User: The target is a bacterial C_GCAxxG_C_C family protein.

Target sequence: MDINTYVQKAAMLRQQGYNCCQAAAAALADQTTLTEEQLYQLASGFGLGMGNMEAACGALVGVGMIAGLHCGGRGTVRLTRQISEQFRQMCGGAILCKELKGISTGKVLCPCDQCVRNAILAYFAVMG

Starting nanobody: QVQLVESGGRLVQTGGSLRLSCAASGDTFNINSMGWFRQAPGKEREFVAAIFRKGGFSYYADSVAGRFTISRDNAKNTVALQMNSLKPEDTAIYYCAAYVRLSYDDVEQYWGQGTQVTVSS

Co-folded model of the target and the binder:
């Protein structure tokens, strides 16, 4: 499956009511041994910056889960550091949900659906 | 190890076009993706465009979408950025970058020296 197909699948999942973490993770299910349903359930608590917008973008967390599954849980932080930095530069300089949404400034740095796209692209830019 | 060398930056007038090139050398077999970033004076470096090794899929920052085109010649390990309809806001040092897999759990990002693009009014 090519990268554009993953991006399009994540957008469709968002339209079906998946939160940003669920959409990013579940779209990449074929990169893992987990089912889409298992990823939906696992990722569910990370939407909206873990509910109060104070945590990292759920889409970034979602692809971090996929990286962890790819690596078997070892050495993953080294890779997610690169993924996070690429994502930050694509999203206007932020990774926190509240900053991306512009809660304090009133100016959206990166809309949620674009954050999902950018997270998937950052994942493949690093992971190949 | 990978070396990246940019070329093609120069002064152009608003509305003009410019083509940047980046040549990769060294251990280029494990390049996952290549891209362009830019840094204007007093600003953070920002993403411009990237192209992936698999399938040649490309992606652009919103500020340049429709005006810039990234392309890759895998046989020559060269990436180009065609910049059309240039604006003064595009004035920056443009950097080529590549993600290179060094091992199963290690990926490093390599950077070129940068090439200056100046767009006059």

Expert: All structures and binding effects here are computed, not measured.

User: What does Y59S in the binder's CDR2 do?

Expert: Predicted binding is about unchanged, so the starting design remains the incumbent. Tyrosine rests against target M90 and L121, which serine hardly reaches. New contacts from binder K54 to target I3 and F124 may compensate.

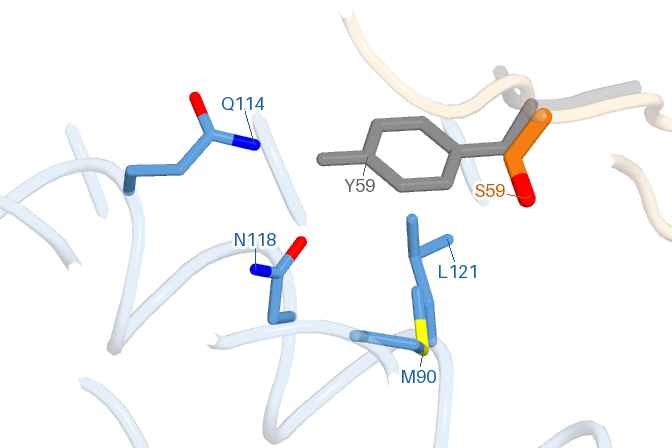
Y59S, with the old side chain gray, the new one orange, and target M90, Q114, N118 and L121 blue. The close-ups each come from a single predicted structure, whose polar contacts are dashed; the description keeps to bonds found in a majority of the models.

User: And S33T in CDR1?

Expert: It is predicted to weaken binding. Serine sits against target A125 and hydrogen-bonds to its backbone. The variant cannot be placed reliably; perhaps threonine's extra methyl crowds that spot.

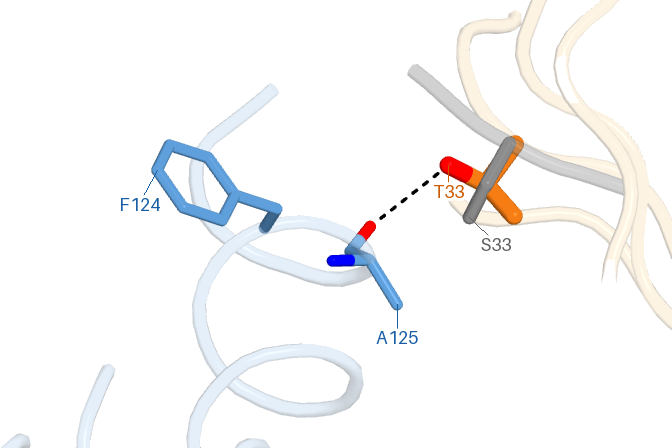
S33T beside target F124 and A125.

User: What about F57Y/V107L, in CDR2 and CDR3?

Expert: The pair is predicted to destabilize the complex greatly. Binder F57 contacts target N4 and L121, while binder V107 meets target L79 and V126 and makes a backbone hydrogen bond to target Q82. No dependable arrangement emerges, and neither replacement can be blamed alone.

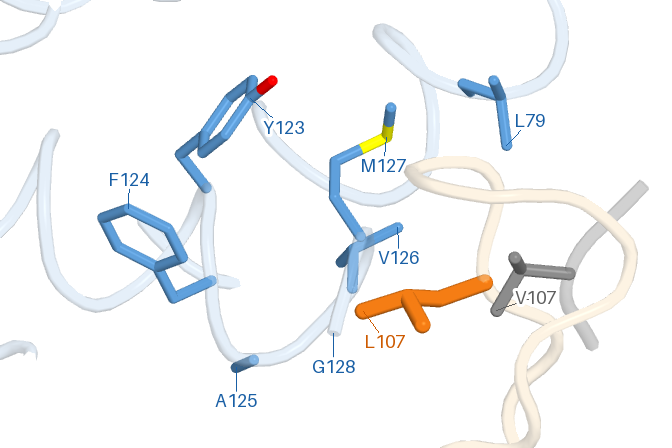
V107L overlaid on the incumbent's pose, near target L79 and V126.

User: How does F52E/D105N fare?

Expert: The predicted effect is strongly negative, with no trustworthy binding geometry. F52 in CDR2 covers target I3, L121, F124 and A125, whereas D105 in CDR3 only grazes the target. Burying a charge in that hydrophobic patch is a plausible cause, though not isolated here.

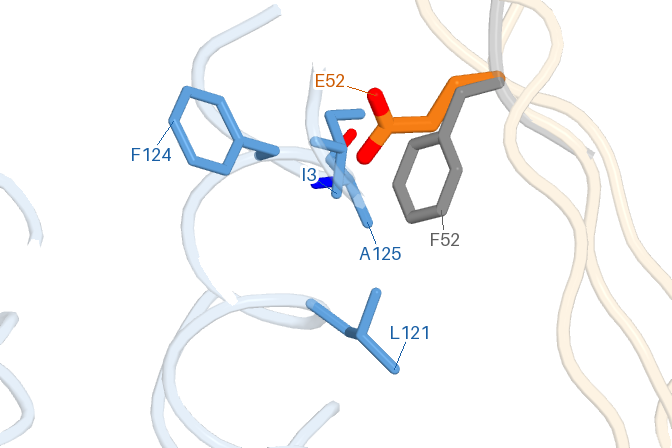
F52E overlaid on the incumbent's pose, with target I3, L121, F124 and A125.

User: What happens with D105S?

Expert: It is expected to enhance affinity, and this variant becomes the incumbent. Aspartate skims target R74, G75, R78 and L79; serine is similarly peripheral, brushing target C71 in place of R78. Binder Y104 and D106 lose their packing against target C71 and R78, respectively. These contacts do not explain the gain.

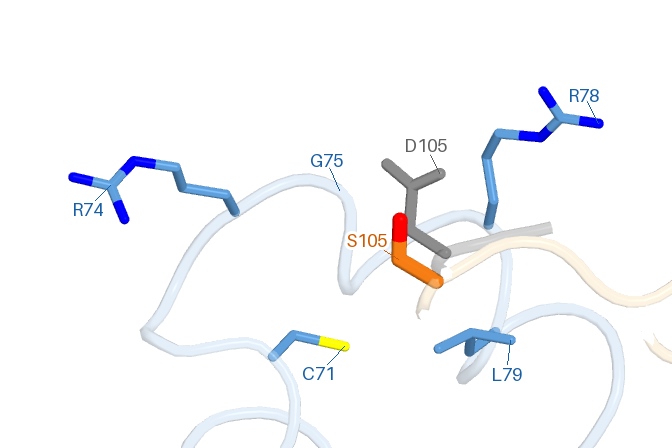
D105S near target C71, R74, G75, R78 and L79.

User: And adding Y59H/Y104Q?

Expert: That is computed to be unfavorable. Histidine still meets target M90 and L121 but lacks the hydrogen bond that the incumbent's Y59 makes to target Q86. In CDR3, Y104 leans on target H70 and bonds to its backbone, while glutamine finds no lasting partner. Either loss could matter, despite new contacts from binder K54 and F57 to target I3.

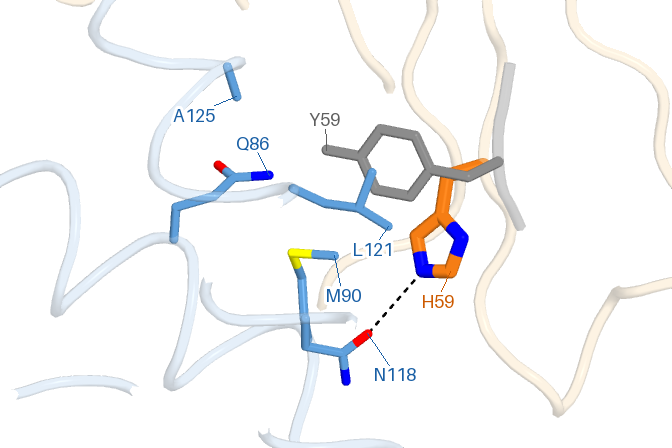
Y59H with target Q86, M90 and L121.

User: What does N32S do in CDR1?

Expert: It is expected to reduce affinity sharply. Asparagine hydrogen-bonds to the backbone of target V126 and touches target G128. The variant has no reliable placement, possibly because serine is too short to make that bond.

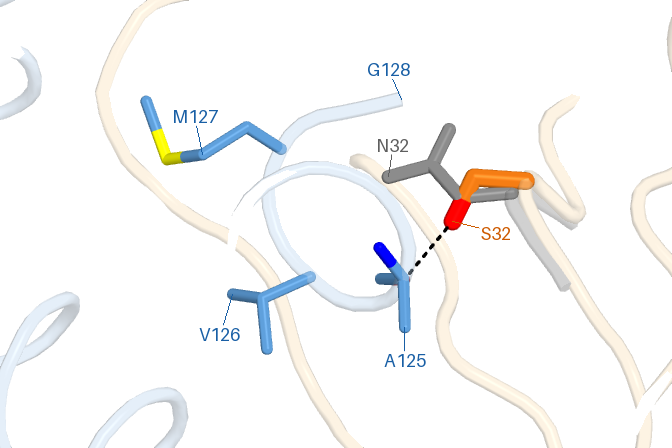
N32S beside target A125, V126, M127 and G128.

User: How about R101S in CDR3?

Expert: Binding is predicted to weaken greatly. Arginine hydrogen-bonds to the backbone of target M127, at a helix end where exposed carbonyls generally welcome positive donors. Serine probably cannot reach, and the modelled complex becomes uncertain.

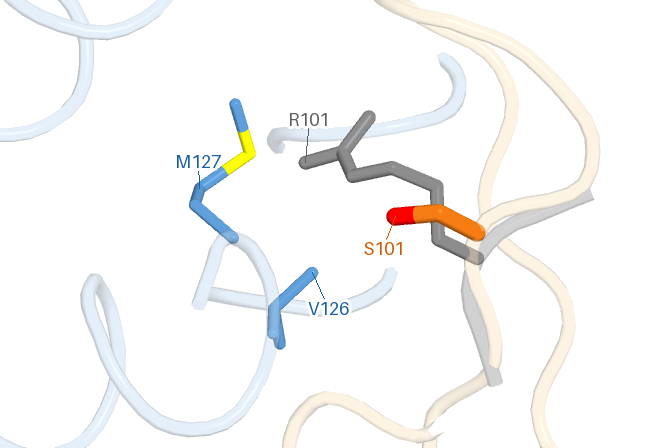
R101S near target V126 and M127.

User: What comes of F52R/S105T?

Expert: It is computed to be highly unfavorable, leaving no credible pose. Arginine would bring charge to the hydrophobic patch under binder F52, as glutamate would. Threonine adds a branch where binder S105 only skims the target, and may also contribute.

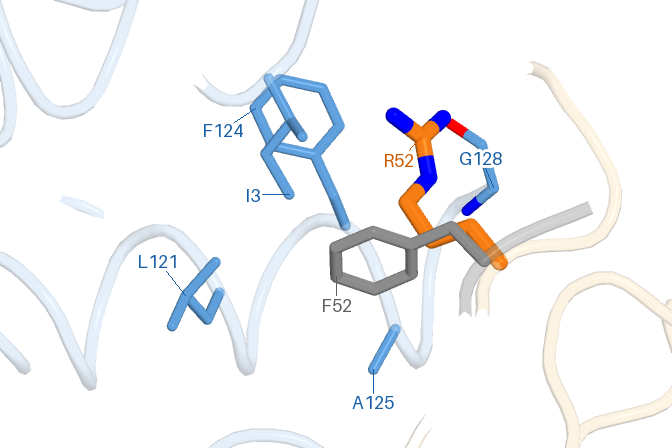
F52R with target I3, L121, F124 and A125.

User: And F57Y/Y59F, both in CDR2?

Expert: Together they are predicted to stabilize the complex, and they join D105S in the incumbent. Binder F59 keeps tyrosine's packing against target M90 and L121 without the bond to target Q86. Binder Y57 only brushes target N4, where phenylalanine lay against both N4 and L121. A nonpolar ring may suit position 59, but neither replacement earns separate credit. Tolerance of Y57 here casts suspicion on V107L in the earlier pair.

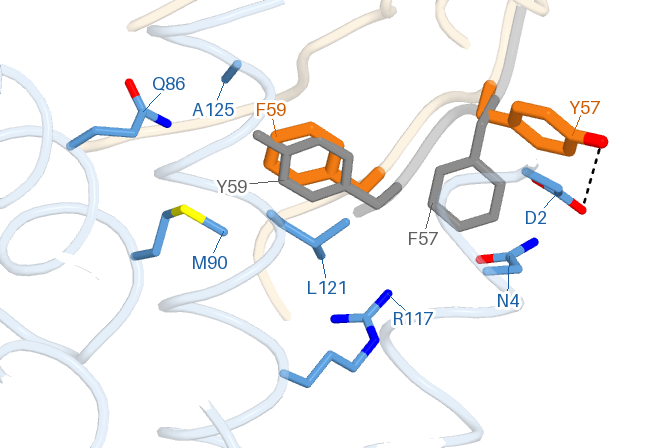
F57Y/Y59F near target N4, Q86, M90 and L121.

User: What does F59H do from there?

Expert: Its predicted effect is negative. Histidine retains the contacts with target M90 and L121 and adds target R117, while binder K54 gains target I3 and F124. More contact need not help: a polar ring may be costly to bury here, a cost that the small serine could have escaped.

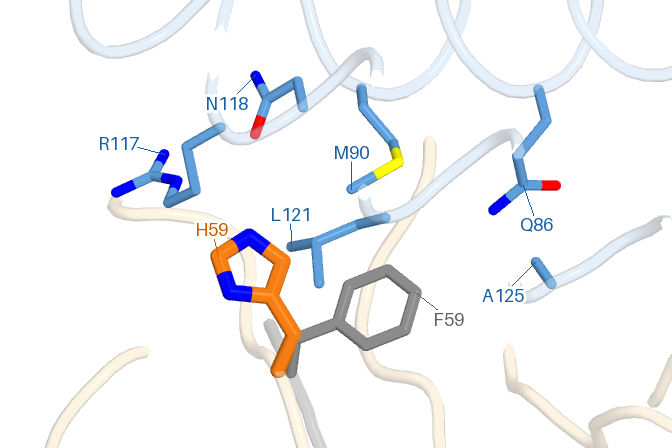
F59H with target Q86, M90, R117 and L121.

User: What about S33L?

Expert: It is predicted to destabilize the complex severely. Leucine cannot reproduce serine's side-chain hydrogen bonding, and no convincing pose remains. Taken with threonine's result, this suggests little room against target A125.

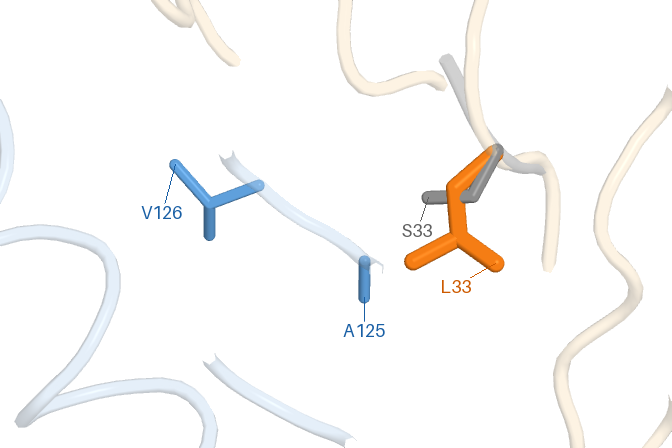
S33L overlaid on the incumbent's pose, beside target A125 and V126.

User: And N32S on this incumbent?

Expert: Again it is expected to reduce affinity greatly. The placement is once more unreliable, suggesting that the CDR2 replacements cannot make up for asparagine's hold on target V126 and G128.

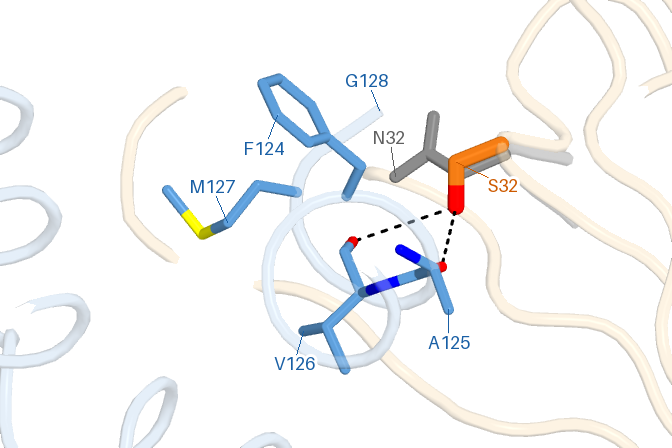
N32S near target F124 through G128.

User: How does Y57K fare?

Expert: The predicted effect is strongly negative. Tyrosine lightly touches target N4, and lysine grazes target D2 and N4 without forming a salt bridge. Binder Y99 also loses its packing against target Q86. An aromatic ring may matter at position 57, but these small contact changes hardly explain so large a drop.

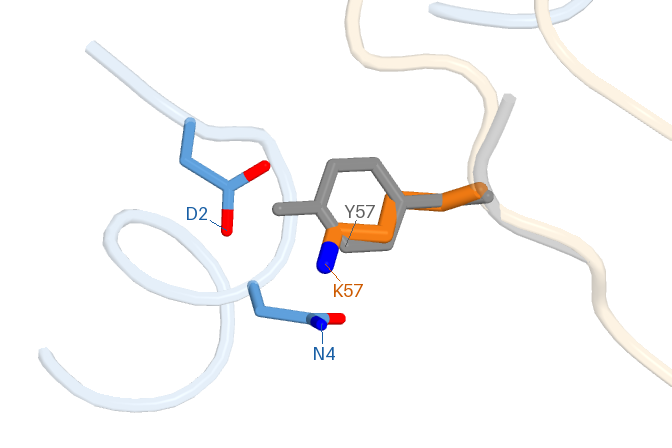
Y57K beside target D2 and N4.

User: What about R101Y/S105L in CDR3?

Expert: This pair is predicted to weaken binding markedly, and its geometry is unresolved. Losing arginine's bond to target M127 would fit the R101S result, although leucine's bulk at the lightly contacting binder position 105 could also hurt.

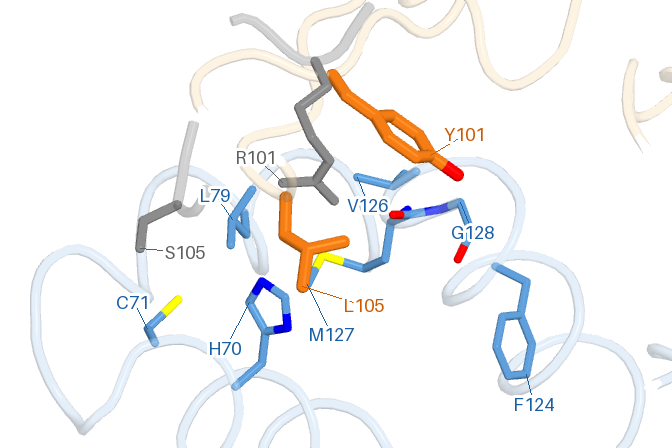
R101Y/S105L overlaid on the incumbent's pose, near target C71, L79, V126 and M127.

User: And F52I?

Expert: It is predicted to strengthen binding greatly and is carried forward. Isoleucine keeps phenylalanine's contacts with target I3, F124 and A125 but gives up target L121. A compact, branched hydrophobe may fit this patch better than a ring, without the charge of glutamate or arginine.

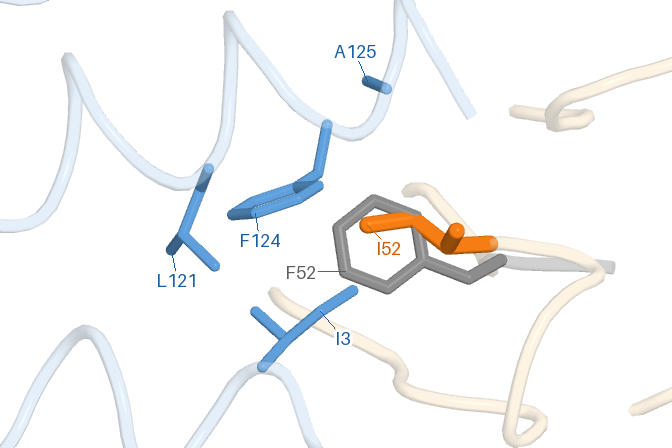
F52I with target I3, L121, F124 and A125.

User: Which design is best overall?

Expert: F52I/F57Y/Y59F/D105S, which has a confidently modelled interface and is predicted to bind far more strongly than the starting nanobody.

Final sequence: QVQLVESGGRLVQTGGSLRLSCAASGDTFNINSMGWFRQAPGKEREFVAAIIRKGGYSFYADSVAGRFTISRDNAKNTVALQMNSLKPEDTAIYYCAAYVRLSYSDVEQYWGQGTQVTVSS

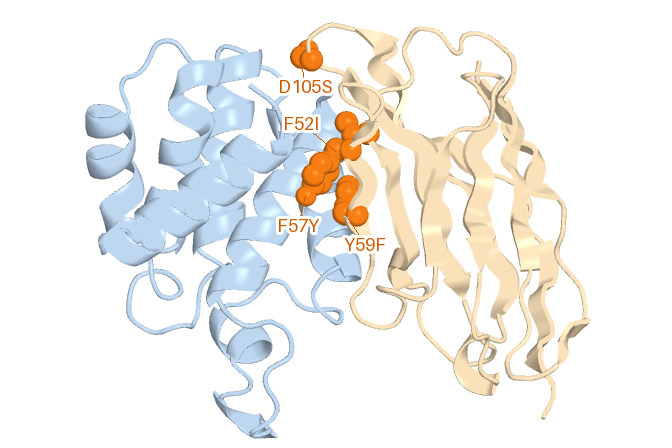
The whole final complex, with the target pale blue, the binder pale orange and the replaced side chains as orange spheres.

User: What does this target want from a binder?

Expert: The predictions favor hydrophobic coverage of its helices by CDR2: compact I52 against target I3, F124 and A125, and nonpolar F59 against target M90 and L121. Aromatic binder Y57 settles onto target I3, N4 and L121 in the final model.

They also favor hydrogen bonds to the target's C-terminal backbone, from the binder's small S33, amide-bearing N32 and long R101 to target A125, V126 and M127, respectively.

In CDR3, Y99 packs against target Q82, Q86, A125 and V126, V107 meets target L79 and V126, and Y104 bonds to target H70. Framework F37 and F47 cover target Q89 and M90, while binder E44 and D106 form salt bridges with target R88 and R78. None of these is varied alone, so their preferences are less certain. At peripheral binder position 105, serine is favored over aspartate.

The predictions argue against enlarging binder S33, shortening N32 or R101, and placing lysine at 57 or histidine at 59. Charge at 52 and leucine at 107 also look risky, though that evidence comes only from paired replacements.